# Reading a minibinder's interface with a Gemmatimonas helical bundle

The surface this binder covers lies mostly along one helix of a four-helix bundle protein from Gemmatimonas, where nonpolar side chains are interspersed with charged ones. The 94-residue minibinder meets it through its own second and third helices.

Target sequence: MGALPFGMPNHFDLRVYDAACQLSTVVIDSLDHCECNRVPGLRAQLISSVGSIAANTSEGAGRGTTAQFLNQLRIALGSANETRTHLMRARNEARLPTKPYFLCDSKALVTARMLASLIRRIEEDEARKKNERS

Starting binder: MSKEELIKKLLSAIERLKKLAEKEPTEETTEEGFKILKEIVDIIQEMLDDLTDEEVEDFIKGYKDFLDAEDAGDKEKMKEAVEELLEAYEKITQ

Folding the sequences together gives this model.
Amino acid sequence: MGALPFGMPNHFDLRVYDAACQLSTVVIDSLDHCECNRVPGLRAQLISSVGSIAANTSEGAGRGTTAQFLNQLRIALGSANETRTHLMRARNEARLPTKPYFLCDSKALVTARMLASLIRRIEEDEARKKNERS
Amino acid sequence: MSKEELIKKLLSAIERLKKLAEKEPTEETTEEGFKILKEIVDIIQEMLDDLTDEEVEDFIKGYKDFLDAEDAGDKEKMKEAVEELLEAYEKITQ
């Protein structure tokens, strides 16, 4: 039983965006410790995938429909998972050291988990609204 | 915060994760597990300069294994990942 939570959704969106921005910062900084030229395209792929997370979770992405917002969040989640793949490539093939790898990968995991939770919450809310109209 | 305080906080967080892994998975325990893992990561991040690469790698394996197990809904693998985290903790306190 217990009281219902108040004021949840908008603050959670801001926290996801902040996590994406923090991840982008640490990933870009880690490139100074990486022999990225050993793997063609790796630097560009990392910058692109991590930048896509923030762009698709933006608090300013006040697009028209919930469906459009969900699509952007799904893209952001895919980009977070892609960033993790490129980080592993950087570690295995471009000699990214352990500590920068830890910093980047742990933040990417957190960001991906937050995105998955937000997507699930919105999907459940939309399913409830649809049932109420039927 | 001192290294000694960080080490105490780390053990406390891992022990809370251990208790959580003994429970049946629910949405609530999954969210709590994520919060505890974030605490562990934040603590290790604050003491990162005090750890060797090998010690950091042990923690990386542990938290990744825990998240993978949680995504798979595999309670026994979650317990194994917590034991990995405890072993990593024990090495840094020797």
């Amino acid at each position: 039983m217990g009281a219902l939570p108040f004021g949840m959704p908008n603050h959670f969106d801001l926290r996801v965006y902040d996590a994406a921005c923090q991840l982008s910062t640490v990933v870009i900084d880690s490139l100074d410790h990486c022999e990225c030229n050993r793997v063609p395209g790796l630097r560009a792929q990392l910058i692109s995938s991590v930048g896509s997370i923030a762009a698709n979770t933006s608090e300013g992405a006040g697009r028209g429909t919930t469906a459009q917002f969900l699509n952007q969040l799904r893209i952001a989640l895919g980009s977070a998972n892609e960033t993790r793949t490129h980080l592993m490539r950087a570690r295995n093939e471009a000699r990214l050291p352990t500590k920068p790898y830890f910093l980047c990968d742990s933040k990417a995991l957190v960001t991906a988990r937050m995105l998955a939770s937000l997507i699930r919450r919105i999907e459940e809310d939309e399913a409830r609204k649809k049932n109420e109209r039927s | 915060m001192s290294k000694e305080e960080l080490i105490k906080k780390l053990l406390s967080a891992i022990e809370r994760l251990k208790k959580l892994a003994e429970k049946e998975p629910t949405e609530e325990t999954t969210e709590e597990g994520f919060k505890i893992l974030k605490e562990i990561v934040d603590i290790i991040q604050e003491m990162l300069d005090d750890l060797t690469d090998e010690e950091v790698e042990d923690f990386i394996k542990g938290y990744k294994d825990f998240l993978d197990a949680e995504d798979a809904g595999d309670k026994e693998k979650m317990k194994e990942a917590v034991e990995e985290l405890l072993e990593a903790y024990e090495k840094i306190t020797q």

All structures and binding effects here come from computed models, not from experiments. Each step alters the parent sequence, meaning the best design so far. Substituted residues always belong to the binder, and the partners they touch belong to the target.

## 1. V41->I and L48->F

In helix 2, V41 rests on the target's S106, while L48 lies against K99 and F102 and makes a backbone hydrogen bond to K99. With V41->I and L48->F, would predicted binding stay the same?

No, it rises sharply, and this becomes the parent sequence. I41 reaches K107 too, and F48 keeps the hydrogen bond while covering K99 and L103. The pose shifts, bringing binder E31 and F34 onto target F12 and pairing E31 with R15. The larger side chains may together seat the helix better.

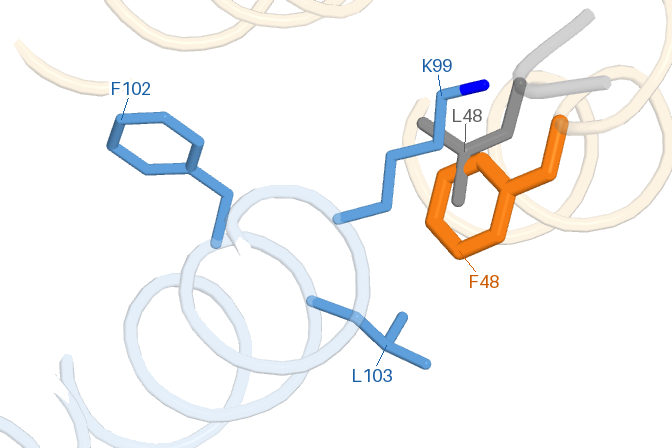
L48->F beside K99, F102 and L103, with the old side chain gray, the new one orange and target residues blue. Only one of the repeated predictions is pictured each time, with dashes for its possible hydrogen bonds; the text goes by what most predictions agree on, which may be fewer bonds.

## 2. E31->D, F34->Y, D53->T and Y63->H

E31 touches target F12 and R15, and F34 nestles among F12, V110, R113, M114 and S117. In helix 3, D53 meets T98 and Y63 hydrogen-bonds to the backbone of S106. Is this set a predicted gain, a loss or neutral?

A large loss, so the parent sequence stays. D31 turns to S117 and R121, Y34 loses F12 and V110, T53 keeps T98, and H63 only grazes the target. Leaving F12 uncovered may contribute, though no substitution is isolated.

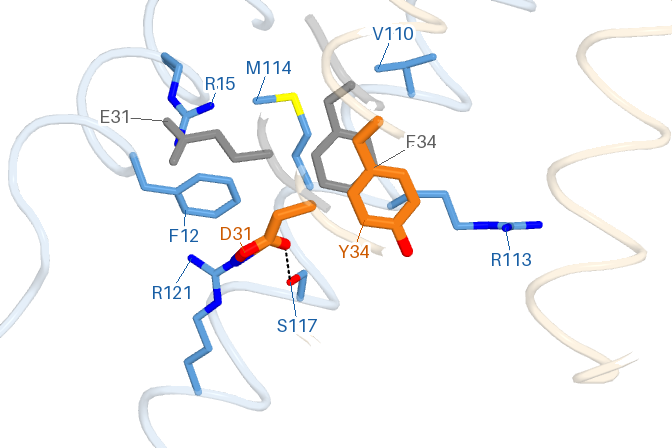
F34->Y and E31->D near target F12, R15, M114 and R121.

## 3. Q45->E

Q45, in helix 2, leans on the target's L103. Is Q45->E predicted to be favourable or unfavourable?

Unfavourable, and it is set aside. E45 still touches L103. A charge beside a leucine may be costly here, but the contacts show no clear cause.

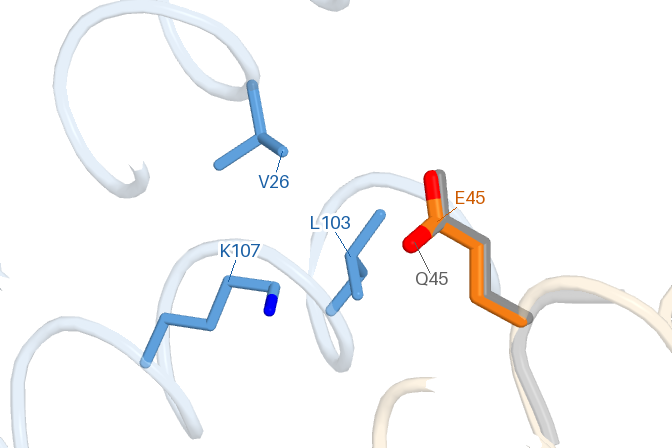
Q45->E with target V26, L103 and K107.

## 4. E31->K

Binder E31 lies on F12 and forms a salt bridge with R15. Does reversing its charge tend to improve or spoil predicted binding?

It spoils it badly and is dropped. K31 sits near the positive R121, and neither it nor binder F34 touches F12. This arginine-rich region probably repels a lysine.

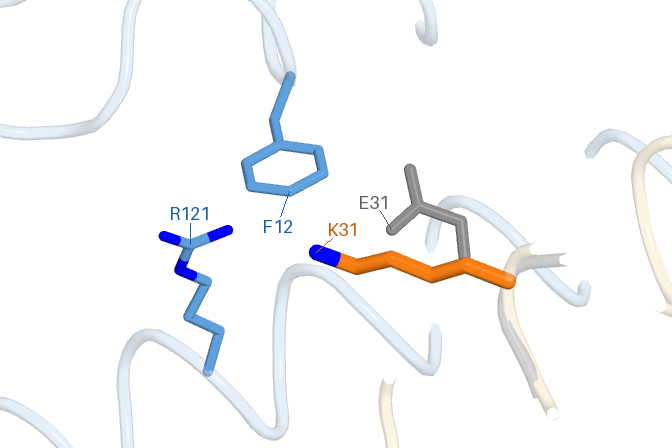
E31->K near target F12 and R121, with the old binder laid onto the new pose.

## 5. F34->N, K64->L, L67->I and D71->N

F34 fills the site beside target F12 and M114. Along helix 3, K64 touches D105 and L109, L67 covers L109 and V110, and D71 meets R113. What is the net predicted effect of these substitutions?

A large net loss, leaving the parent sequence in place. N34 hydrogen-bonds to R113 and S117 but gives up F12, V110 and M114. I67 loses V110, while L64 and N71 hardly reach the target. The new hydrogen bonds apparently cannot repay the lost packing.

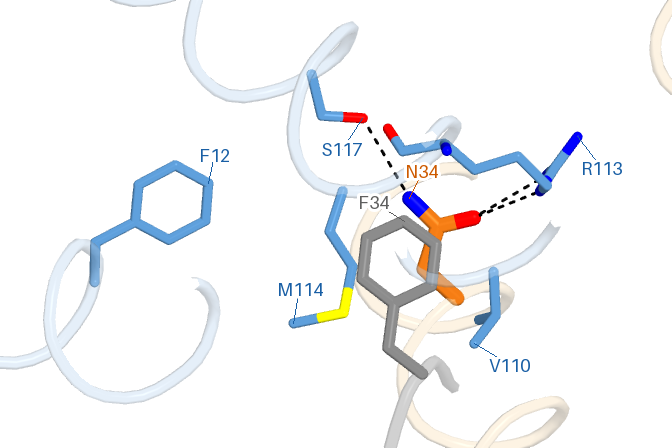
F34->N among target F12, V110, R113, M114 and S117.

## 6. E28->M and D68->S

E28, in helix 2, has no lasting partner, whereas D68 in helix 3 pairs with the target's R113. Do these substitutions make a weaker binder in the model?

Yes, far weaker, and neither is kept. M28 finds no partner and S68 only brushes R113. Losing the salt bridge may matter, but binder D71 forms a replacement, so the contacts leave the size of the drop unexplained.

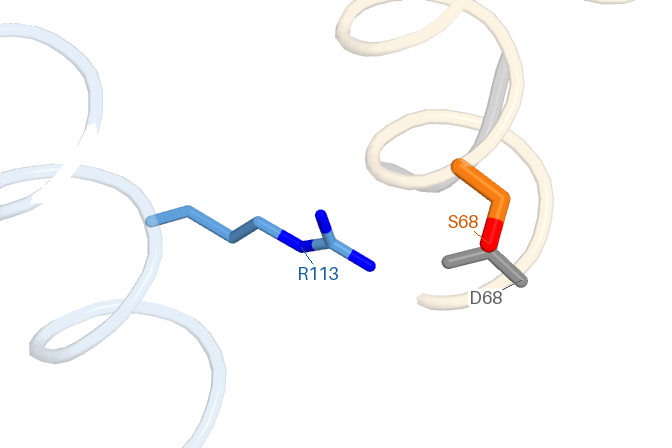
D68->S beside target R113.

## 7. T52->I and D53->L

T52, in the loop between helices 2 and 3, skims the target's K99, and D53 rests on T98. Would predicted binding hold steady with both made hydrophobic?

No, it falls steeply, and the parent sequence stands. I52 still skims K99, and L53 adds F102, which hardly explains a loss. Threonine and aspartate often stabilize the start of a helix, so the cost may lie within the binder.

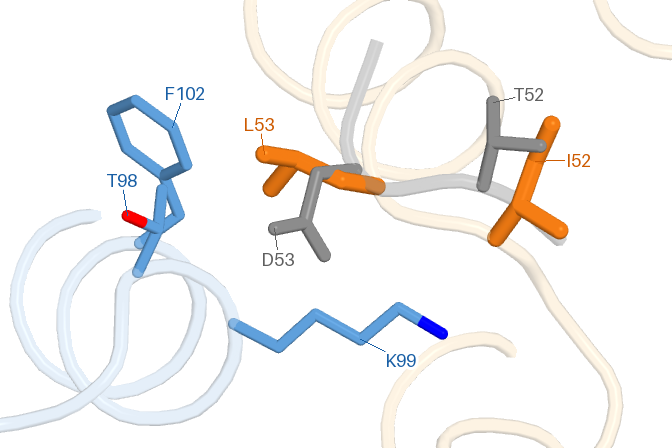
D53->L and T52->I near target T98, K99 and F102.

## 8. I60->R

I60, in helix 3, sits against the target's F102. Should we call I60->R a predicted gain, a loss or neutral?

A gain, and it joins the parent sequence. R60 keeps F102 and takes over the salt bridge to D105 from binder K64, despite the nearby positive R84. Arginine may suit this spot because its stem can pack while its tip reaches an acid.

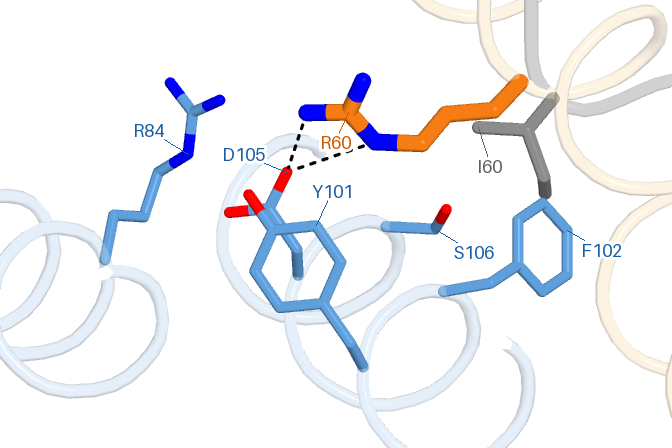
I60->R with target R84, F102 and D105.

## 9. I44->V

I44, in helix 2, also touches target F102. Is trimming it to valine favourable or unfavourable in the prediction?

Neither; it looks neutral, and I44 stays. V44 still reaches F102, suggesting that the extra carbon contributes little.

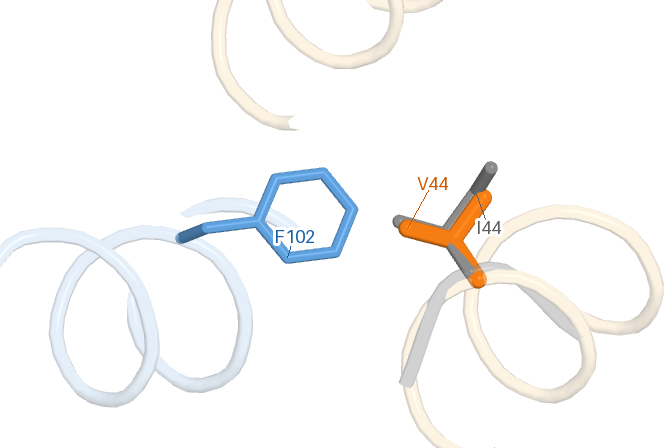
I44->V beside target F102.

## 10. S12->D

The binder's S12 lies in helix 1, with no regular target contact. Would you expect S12->D to improve or spoil binding?

It is predicted to do neither and is not adopted. D12 also has no partner, presumably because this helix lies away from the interface.

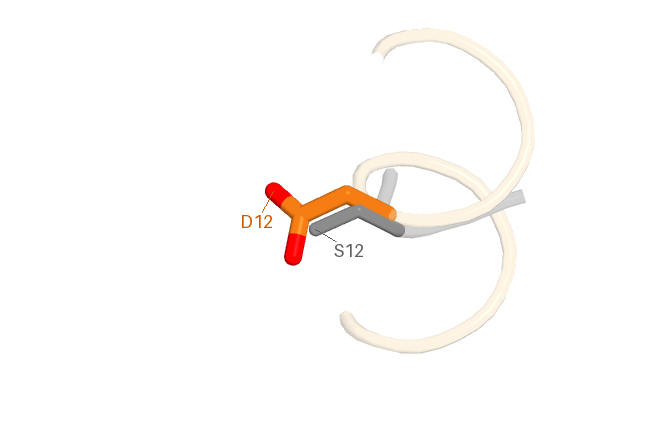
S12->D, with no target residue close enough to be drawn.

## 11. I41->L, D53->E, K64->R and L67->F

I41 touches target S106 and K107, D53 meets T98, K64 lies on L109, and L67 spans L109, V110 and R113. What is the net effect on computed binding?

A net loss, so the parent sequence is retained. L41 trades K107 for F102 and L103, E53 hydrogen-bonds to T98, R64 leaves L109 for D105 near R84, and F67 keeps its partners. Binder E31 loses F12 and R121, so local additions may come at a distant cost.

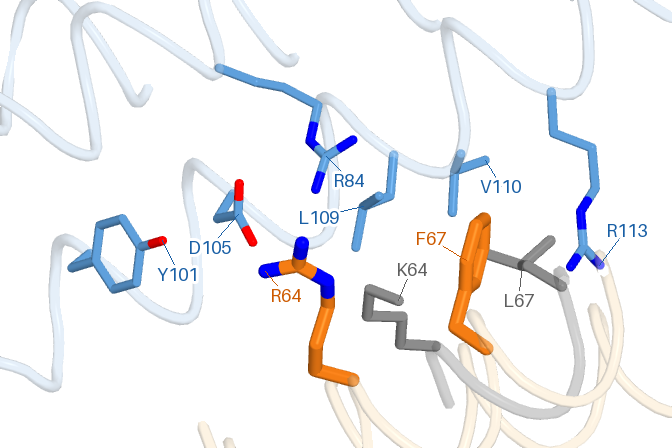
L67->F and K64->R near target D105, L109, V110 and R113.

## 12. V56->T

V56, early in helix 3, nestles against target K99 and F102. Does V56->T weaken predicted binding?

Yes, and valine stays. T56 has the same partners and nearly the same shape, so the likely cost is a hydroxyl in a nonpolar contact.

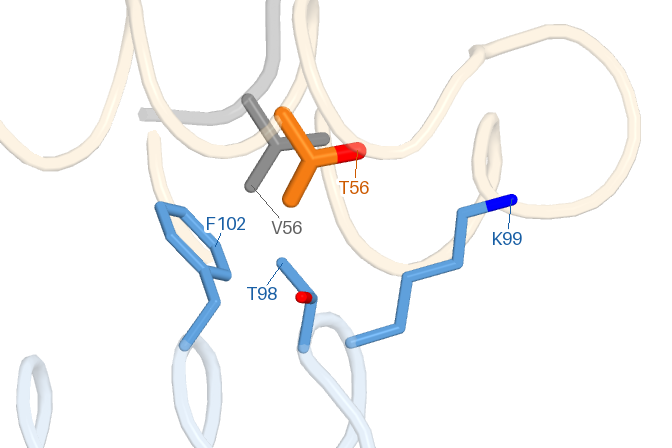
V56->T with target T98, K99 and F102.

## 13. R60->P and Y63->N

R60 engages target F102 and D105, while Y63 rests on S106 and hydrogen-bonds to its backbone. If only these two change, does predicted binding remain the same?

Yes, roughly, and the parent sequence is unchanged. P60 touches F102 and S106, and N63 scarcely meets S106. The D105 salt bridge therefore seems dispensable in this combination, though proline would normally strain a helix.

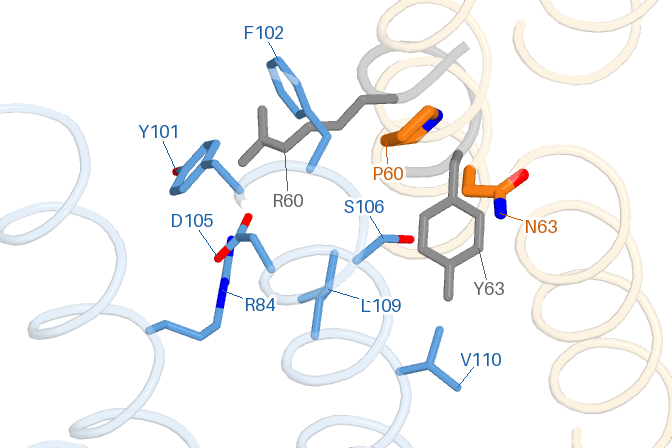
R60->P and Y63->N near target F102, D105 and S106.

## 14. I44->V, T52->E, F66->Y and D71->E

I44 touches target F102, T52 skims K99, F66 in helix 3 has no stable partner, and D71 meets R113 and pairs with R120. Gain, loss or neutral in the model?

Neutral, and nothing is carried forward. V44 slips off F102, E52 and Y66 add no contacts, and E71 moves its salt bridge to R113. Exchanging one arginine for another may be an even trade.

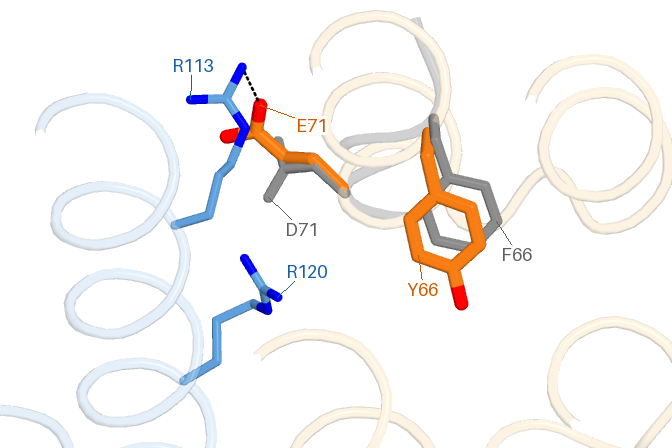
D71->E and F66->Y, with target R113 and R120.

## 15. F34->W

F34 now touches target F12, R113, M114 and S117. Is a larger ring predicted to be favourable?

It is unfavourable, so F34 remains. W34 keeps those partners, but binder F48 loses L103. The extra bulk may disturb how helix 2 sits.

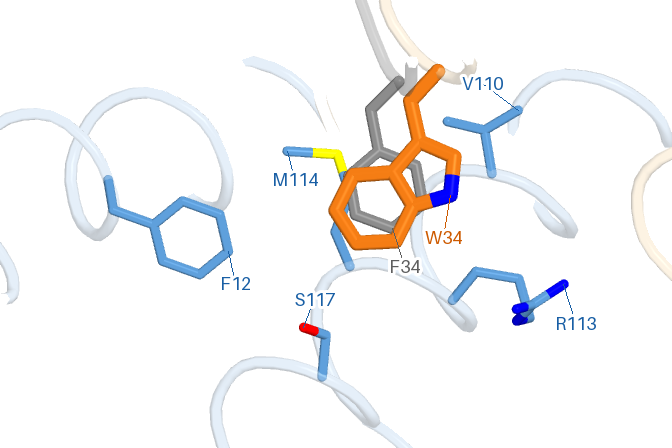
F34->W among target F12, V110, R113, M114 and S117.

## 16. I41->M, E57->R, Y63->L and D68->S

I41 lies on target S106 and K107, E57 in helix 3 pairs with R91, Y63 holds S106, and D68 pairs with R113. Does this group tend to improve or spoil modelled binding?

It seems to do neither and is set aside. M41 adds V110, R57 moves to F102, and L63 and S68 lose contact. Binder E70 and D71 pair with R113, perhaps compensating. Since D68->S is tolerated here, it cannot simply be blamed for step 6.

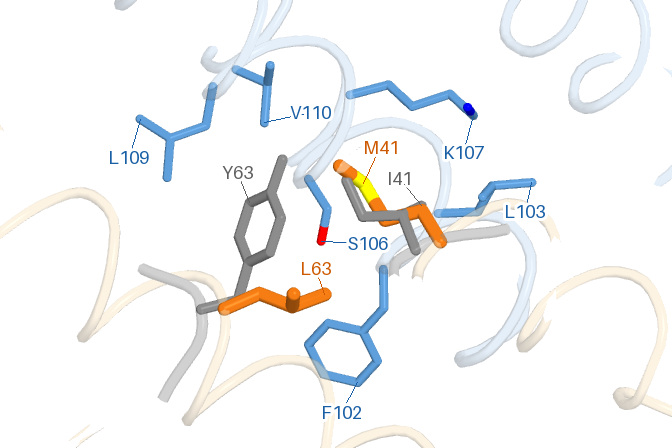
I41->M and Y63->L near target S106, K107 and V110.

## 17. I7->L, K38->L, Q45->E and D71->E

I7, in helix 1, is off the interface. K38 in helix 2 touches target V110, Q45 meets L103, and D71 engages R113 and R120. What is the net predicted effect?

A net gain, giving a new parent sequence. L7 has no partner, L38 and E45 keep V110 and L103, and E71 pairs with R113. Leucine plausibly suits V110 better than lysine does, especially on a positive surface, but no variant isolates it. Q45->E is carried along despite its predicted loss alone.

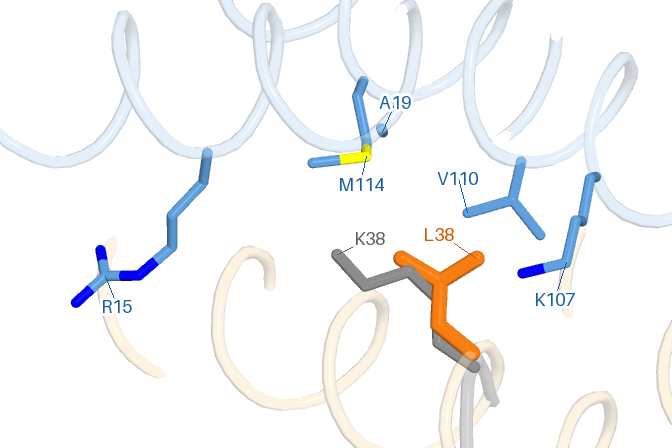
K38->L with target R15, K107, V110 and M114.

## 18. K35->E

K35, in helix 2, makes no consistent target contact. Does K35->E make the binder weaker in the prediction?

No, predicted binding is about unchanged, and K35 stays. E35 touches R15 without forming a salt bridge. Elsewhere, binder E70 gains one with R113 while E57 loses its own with R91, which may cancel out.

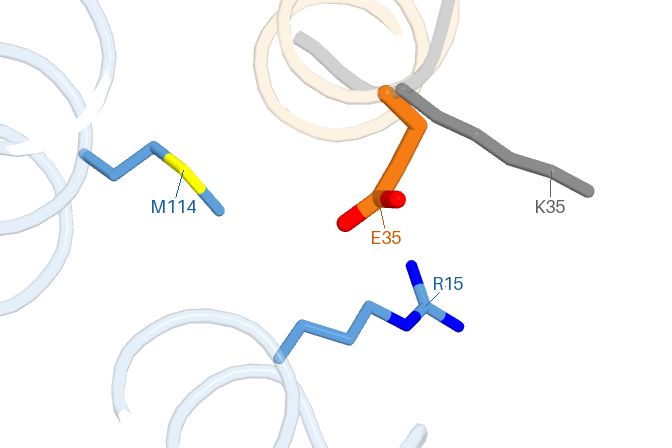
K35->E near target R15 and M114.

## What the target wants

The best design comes from step 17 and is predicted to bind far better than the start. It carries I7->L, K38->L, V41->I, Q45->E, L48->F, I60->R and D71->E.

Final binder: MSKEELLKKLLSAIERLKKLAEKEPTEETTEEGFKILLEIIDIIEEMFDDLTDEEVEDFRKGYKDFLDAEEAGDKEKMKEAVEELLEAYEKITQ

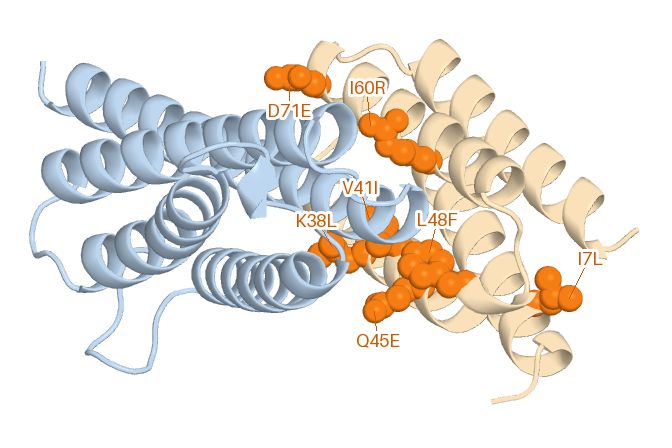
The final complex, with the target pale blue, the binder pale orange and side chains that differ from the start as orange spheres.

The predictions favor nonpolar coverage along the target's helix. Binder F48 and V56 meet the region around K99 and F102, I41 lies on S106 and K107, and L38 and L67 cover V110. F34 spans F12 and M114, and every variant replacing it fares worse.

Around this core, the models favor glutamate at binder position 31 for target R15 and R121, and acidic side chains near R113. Arginine at 60 improves on isoleucine, although its salt bridge appears optional, and positions 44 and 63 show some tolerance. The predictions argue against positive charge at 31, a hydroxyl at 56, extra bulk at 34, and making 52 and 53 hydrophobic together.